Antibody Fv variants against a Halogeometricum DUF7344 domain-containing protein

The binder covered a mixed surface of helices, strands and loops on the DUF7344 domain-containing protein from Halogeometricum, where charged side chains lay among small nonpolar residues, threonines and tryptophans. All structures and binding outcomes here came from computational prediction, and none was measured in an experiment.

Target sequence, possibly one domain of the protein: MFETLADATPRRVLLALTDDAPVTVRTLARRVEPDSRVSSTRTVLRHQHLPKLERHGFVWWDRADGTVGRGSRWSDVRSILDAIEYPAERTVPA

Starting Fv: VH: QVQLVQSGAEVKKPGASVKVSCKASGYTVDDRAIHWVRQAPGQGLEWMGYIFFDDGTTKYNEKFKGKATMTSDTSASTAYMELSSLRSDDTAVYYCARLEPGSPEALAYWGQGTTVTVSS VL: DIVMTQSPSTLSASVGDRVTITCKASQSIGTRLAWYQQKPGKAPKLLISDASTLQSGVPSRFSGSGSGTEFTLTISSLQPDDFATYFCQQSTSGRYTFGQGTKLEIK

Predicted structure:
Amino acid sequence: MFETLADATPRRVLLALTDDAPVTVRTLARRVEPDSRVSSTRTVLRHQHLPKLERHGFVWWDRADGTVGRGSRWSDVRSILDAIEYPAERTVPA
Amino acid sequence: QVQLVQSGAEVKKPGASVKVSCKASGYTVDDRAIHWVRQAPGQGLEWMGYIFFDDGTTKYNEKFKGKATMTSDTSASTAYMELSSLRSDDTAVYYCARLEPGSPEALAYWGQGTTVTVSS
Amino acid sequence: DIVMTQSPSTLSASVGDRVTITCKASQSIGTRLAWYQQKPGKAPKLLISDASTLQSGVPSRFSGSGSGTEFTLTISSLQPDDFATYFCQQSTSGRYTFGQGTKLEIK
């Protein structure tokens, strides 16, 4: 499901929302790519990743106020994340 | 210990405005939102919206758009809610509340409430 | 807009009774439901989150169950301290809606 390097960002989004939800897209960008510019990460999230995750029901995303939370199919996300070996570190800088 | 301490009771005339404050203490300021909930006399709870401290992002219940304005002062760890063009049916207790970090979207911490009375 | 409907609106009961309060959502909310207790002149107190997770410090006689559209709060053996108003609350899509409340009164 998240098999390429370009798809690692959707997995990091889901992991971040496991730790804290709802959050702003700005905060999400800081947490999923802490070493990147927030503005760049926000653009990629808004154009590529959040629309895809929203279509699958994994997140809800309010475009007007820029907030993101756990979607209606979150139980499927938990199963997917539990089955995938993830990095030993799950800390997202605040 | 997390505490939310609100400003004191207010008595206002119709047409006036009021600004209620909610000071957070007992924790490191984080990205968490402060929610506002109202309760008219003898009535249930009604969610008004929330504001995030760090960038001032807000979400309003549509019912309160134009009536309520939420702001924050991160340096003072204080959230504000201003009610404009007050009417008698704005008489209520107004609560601030927030989530427990890492918990499933439930309001674990509540202020003591601020009574706003609007009477001619 | 998800409407939360509680039943009953008022419940009369005696100490020692088992009581059940029901909350119905107008559409599926999964398990994104919380229960609150409120006493006169006080702020609401969170009892249960995520439909069934008991908050720290809440007596074990309180329990919650349900998923989707129907949820219950149960008090297994009513105590004098439990006479209060109870609210359910959903939080789907970052918007919060409360039920109208259930007043639990002494018989």

One part of the site ran from T18 and D19 through the loop D20, A21, P22, V23 and T24 into a helix bearing R26, T27, R30 and R31. The other comprised strand residues W60, D62, T67 and R70, loop residues D65, G71 and S72, and helical W74. Binder residues are marked HC for the heavy chain or LC for the light chain, and unmarked residues belong to the target. Numbering is sequential along each chain and follows no antibody scheme.

In the starting model, HC F52 lay across P22, V23 and T24, with HC T57 also against T24. Salt bridges joined HC D31 to R30 and R31, HC R32 to D20, HC D54 to R26 and R30, and HC K59 to D62 and D65. LC R32 hydrogen-bonded to the G71 backbone, and LC S93 rested on W60. Each mutant was built from and compared with the reference, meaning the best design up to that point, initially the starting Fv.

1. The HC F52N mutant was predicted to be a weaker binder than the reference. The phenylalanine in CDR-H2 had covered P22, V23 and T24, whereas the mutant could not be placed reliably on the target. A small polar amide probably could not replace a broad ring against this largely nonpolar stretch of loop. The substitution was dropped.

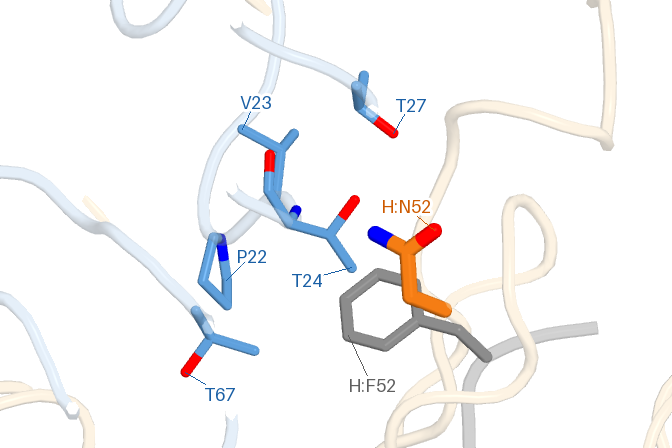
HC F52N is shown with the old side chain in gray, the new one in orange, and target residues P22, V23, T24, T27 and T67 in blue. Dashes in these pictures mark polar contacts in a single prediction; some don't hold up in repeat predictions, and the text doesn't count them.

2. Compared with the reference, the mutant carrying HC Y50P + HC F52R showed a loss of predicted affinity. HC Y50 had only grazed W60 and T67, while HC F52 had covered the P22 loop, and no dependable binding arrangement emerged without them. Proline may have distorted CDR-H2, or arginine may have put a charge on nonpolar surface. The effects could not be separated, and neither substitution was kept.

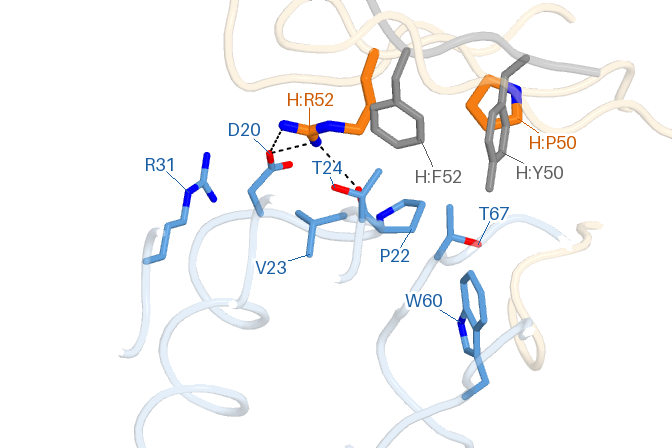
HC Y50P + HC F52R is shown with target residues including P22, V23, T24, W60 and T67.

3. HC R32W impaired predicted binding relative to the reference. The CDR-H1 arginine had lain against D20 and formed a salt bridge with it. The mutant's position on the target was uncertain, but tryptophan has no positive charge to offer a carboxylate, so loss of that pairing was a likely cause. Arginine stayed.

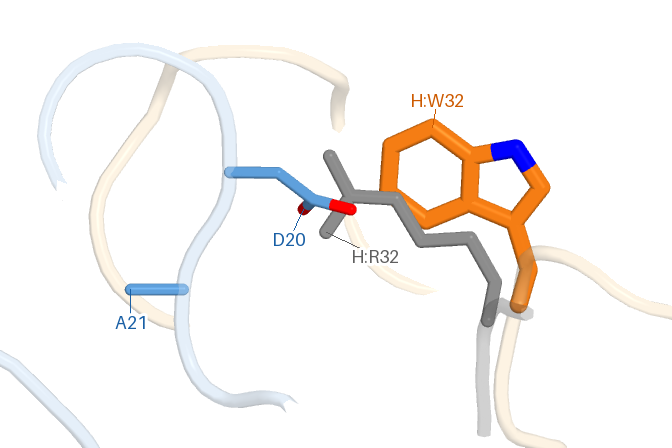
HC R32W is overlaid on the reference pose beside target D20 and A21.

4. With LC R32D made, the binder was expected to bind worse than the reference. This CDR-L1 arginine had hydrogen-bonded to the backbone of G71, and the mutant gave no trustworthy complex. Aspartate is much shorter and cannot donate a hydrogen bond to a backbone carbonyl, which plausibly explained the loss. The reference was unchanged.

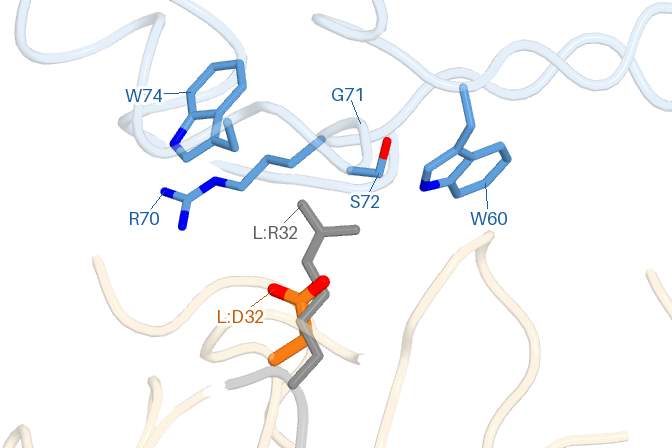
LC R32D is shown with target W60, R70, G71, S72 and W74.

5. According to the prediction, the HC E105Q mutant bound worse than the reference. The CDR-H3 glutamate had made only glancing contact with A21, P22 and R70, yet its neutral counterpart left the binding mode unresolved. Such light contacts did not explain the result, although attraction to R70 or a role in shaping CDR-H3 was possible. Glutamate was retained.

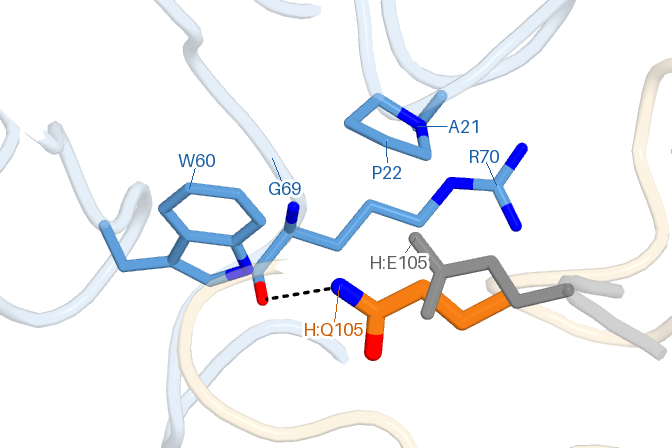
HC E105Q is shown with target A21, P22, W60, G69 and R70.

6. The binder was changed by HC R32Y, and modelled binding fell below that of the reference. As with tryptophan, the charge that had paired with D20 was removed and no reliable placement was found. The two aromatic replacements together suggested that bulk could not stand in for the salt bridge. This one was also set aside.

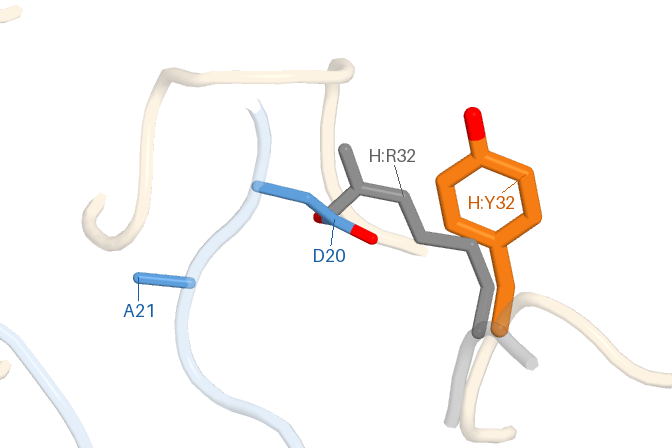
HC R32Y is overlaid on the reference pose next to target D20 and A21.

7. The HC T57Y mutant was computed to be a weaker binder than the reference. The compact CDR-H2 threonine had sat against T24. A tyrosine ring may have been too large for that space, though the mutant complex was too uncertain to show a clash. The starting Fv remained the reference.

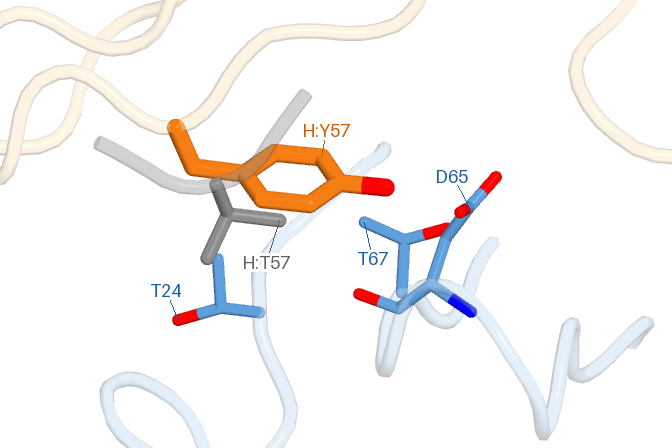
HC T57Y is shown with target T24, D65 and T67.

8. Compared with the reference, the mutant carrying HC L99N showed a large gain in predicted affinity. Leucine in CDR-H3 had merely brushed A21 and P22, whereas asparagine formed a hydrogen bond to the A21 backbone. Elsewhere, LC S93 lost its contact with W60. The amide probably helped by satisfying a polar backbone group in the target loop, which a hydrocarbon side chain cannot do. This mutant became the reference.

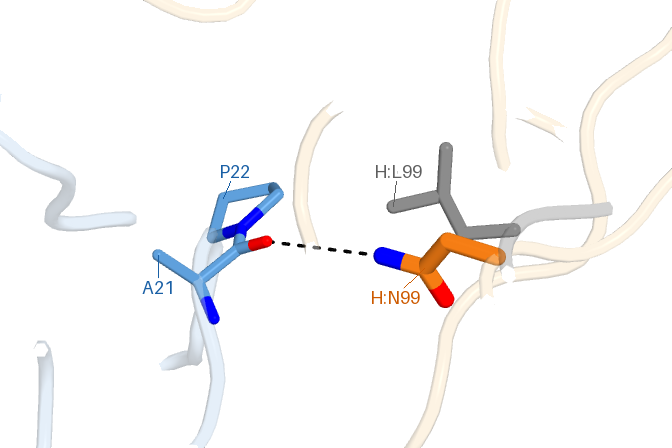
HC L99N is shown with target A21 and P22.

9. HC T57N + HC T58F impaired predicted binding relative to the new reference, in which HC T57 lay against both T24 and D65. Asparagine kept the T24 contact and hydrogen-bonded to the D65 backbone, while HC position 58 only skimmed D65 before and after. HC Y50 also gained a hydrogen bond to T67, and HC D55 came against R26. These added contacts did not account for the loss. Removing either β-branched threonine might have unsettled CDR-H2, but neither substitution was tested alone, and both were dropped.

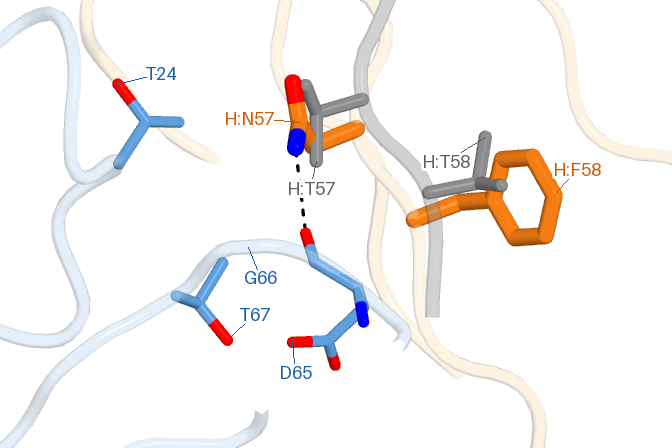
HC T57N + HC T58F is shown with target T24, D65, G66 and T67.

10. With LC R32K made, the binder was expected to bind worse than the reference. Arginine had by now been hydrogen-bonding to the backbones of both R70 and G71. Lysine kept the bond to R70 and lay against that residue but lost G71, while HC Y50 gained a hydrogen bond to T67. Taken with LC R32D, this suggested that the site suited the reach and branched donor group of arginine, and that positive charge alone was insufficient. Arginine was kept.

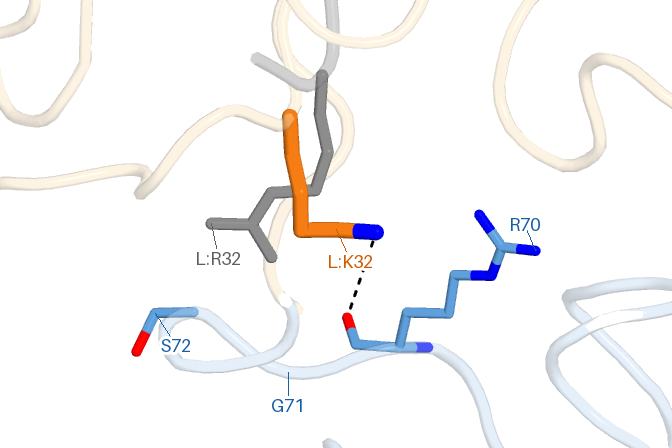
LC R32K is shown with target R70, G71 and S72.

11. According to the prediction, the HC T57V mutant bound better than the reference. Valine sat against T24 and D65 as threonine had, and nearby HC D55 gained both packing and a hydrogen bond with T24. Valine preserves the β-branched shape while exchanging a hydroxyl for a methyl group. Alongside the tyrosine and asparagine mutants, this pointed to a preference for a compact nonpolar side chain, perhaps aided by the new HC D55 contacts. The substitution joined HC L99N in the reference.

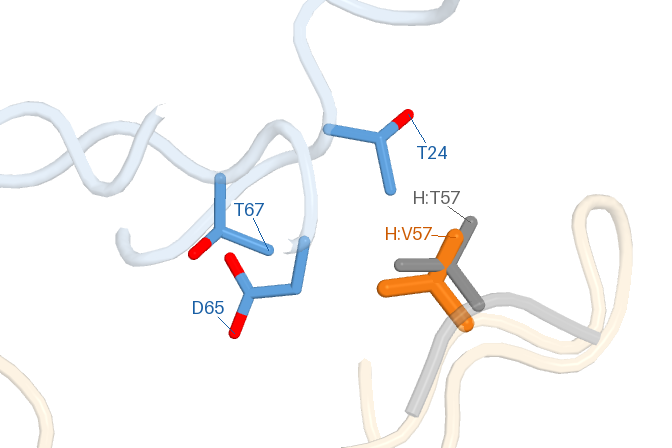
HC T57V is shown with target T24, D65 and T67.

12. The binder was changed by HC F52T, and modelled binding fell far below that of the reference. Where phenylalanine had spanned P22, V23 and T24, threonine scarcely reached T24. The Fv shifted on the target, and HC D31 lost its packing against T27. In line with the earlier replacements at this position, the ring appeared to seat the binder on the loop. Phenylalanine stayed.

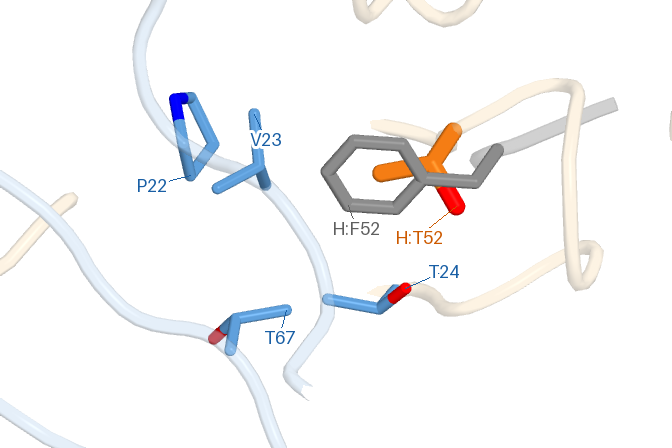
HC F52T is shown with target P22, V23, T24 and T67.

13. The HC A33H + HC E100D mutant was predicted to be a stronger binder than the reference. Alanine in CDR-H1 had made no lasting contact, whereas histidine rested on P22. HC position 100 in CDR-H3 had no consistent contact with either acid. HC F52 extended to T67, and the bond from HC N99 to the A21 backbone, not steady in the reference, reappeared. Against this, HC D31 lost its salt bridge to R30, and HC R32 came near the like charge of R31. A ring packing on proline was a plausible source of the gain, but an indirect effect of HC E100D could not be excluded. Both substitutions were carried forward.

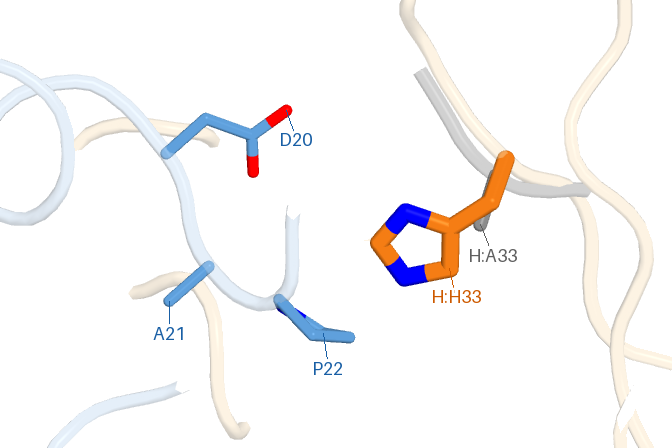
HC A33H is shown with target D20, A21 and P22.

14. Compared with the reference, the mutant carrying HC H33A + HC P104T showed a large loss of predicted affinity. Returning to alanine removed the histidine's contact with P22. The CDR-H3 proline had fitted against D20, A21 and R70, while threonine only grazed R70. A salt bridge from HC D54 to R30 and a hydrogen bond from the HC S103 backbone to R70 appeared but did not compensate. Lost packing at either position, or a more flexible CDR-H3, could have been responsible. The pair was discarded.

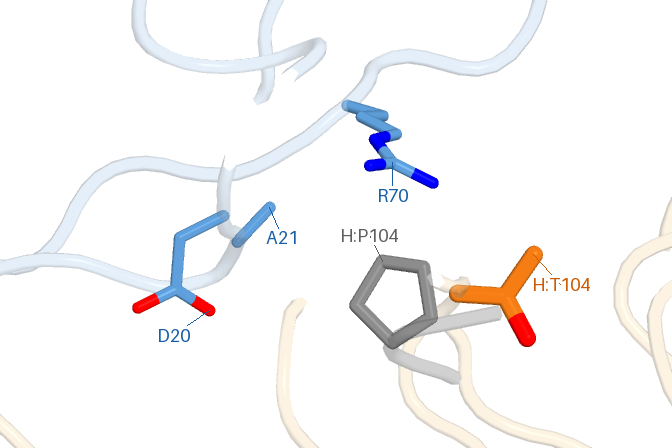
HC P104T is shown with target D20, A21 and R70.

15. HC E105T greatly impaired predicted binding relative to the reference. Glutamate had been in only marginal contact with R70, yet the mutant had no dependable placement. Direct contacts again offered little explanation. Since glutamine and threonine both removed the negative charge, the carboxylate may have mattered electrostatically or as a support for the loop. The reference stood.

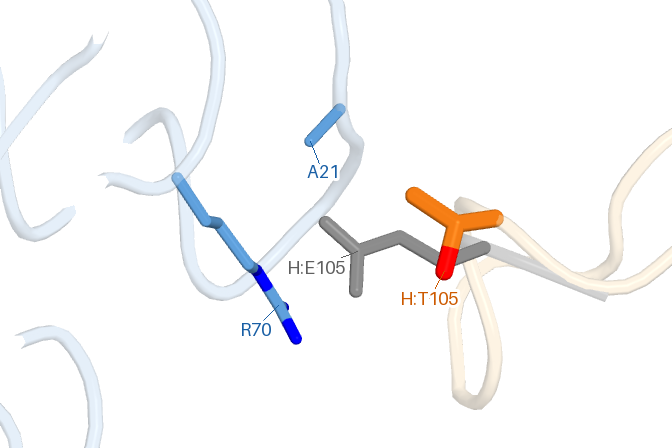
HC E105T is overlaid on the reference pose near target A21 and R70.

The best design overall was mutant 13, carrying HC A33H + HC T57V + HC L99N + HC E100D. It was predicted to bind far better than the starting Fv, and its interface was modelled with confidence.

Final Fv: VH: QVQLVQSGAEVKKPGASVKVSCKASGYTVDDRHIHWVRQAPGQGLEWMGYIFFDDGVTKYNEKFKGKATMTSDTSASTAYMELSSLRSDDTAVYYCARNDPGSPEALAYWGQGTTVTVSS VL: DIVMTQSPSTLSASVGDRVTITCKASQSIGTRLAWYQQKPGKAPKLLISDASTLQSGVPSRFSGSGSGTEFTLTISSLQPDDFATYFCQQSTSGRYTFGQGTKLEIK

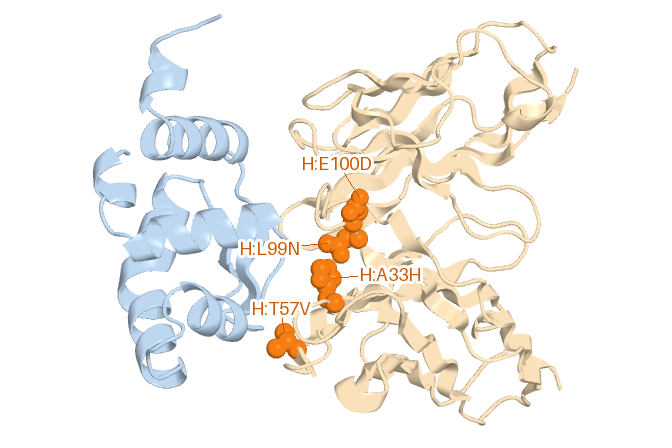
The whole final complex is shown with the target in pale blue, the binder in pale orange and the side chains that differ from the start as orange spheres.

The predictions favored a binder that closely enclosed the target loop from D20 to T24. That meant an aromatic ring at HC 52, a small polar amide at HC 99 to hydrogen-bond with D20 and the A21 backbone, and a compact nonpolar side chain at HC 57. Histidine at HC 33, tyrosine at HC 50 and proline at HC 104 added packing on the same loop, although they, like aspartate at HC 100, were tested only in paired substitutions.

Around that center, the predictions favored arginine at HC 32 for D20, arginine at LC 32 for the R70 and G71 backbone, and glutamate at HC 105 despite its sparse contacts. The final model also paired HC D31 with R31, HC D55 with R26, and HC K59 with D62 and D65, though none of these was varied. The changes to avoid were small or polar residues at HC 52, aromatics at HC 32 or HC 57, lysine or aspartate at LC 32, and loss of the charge at HC 105.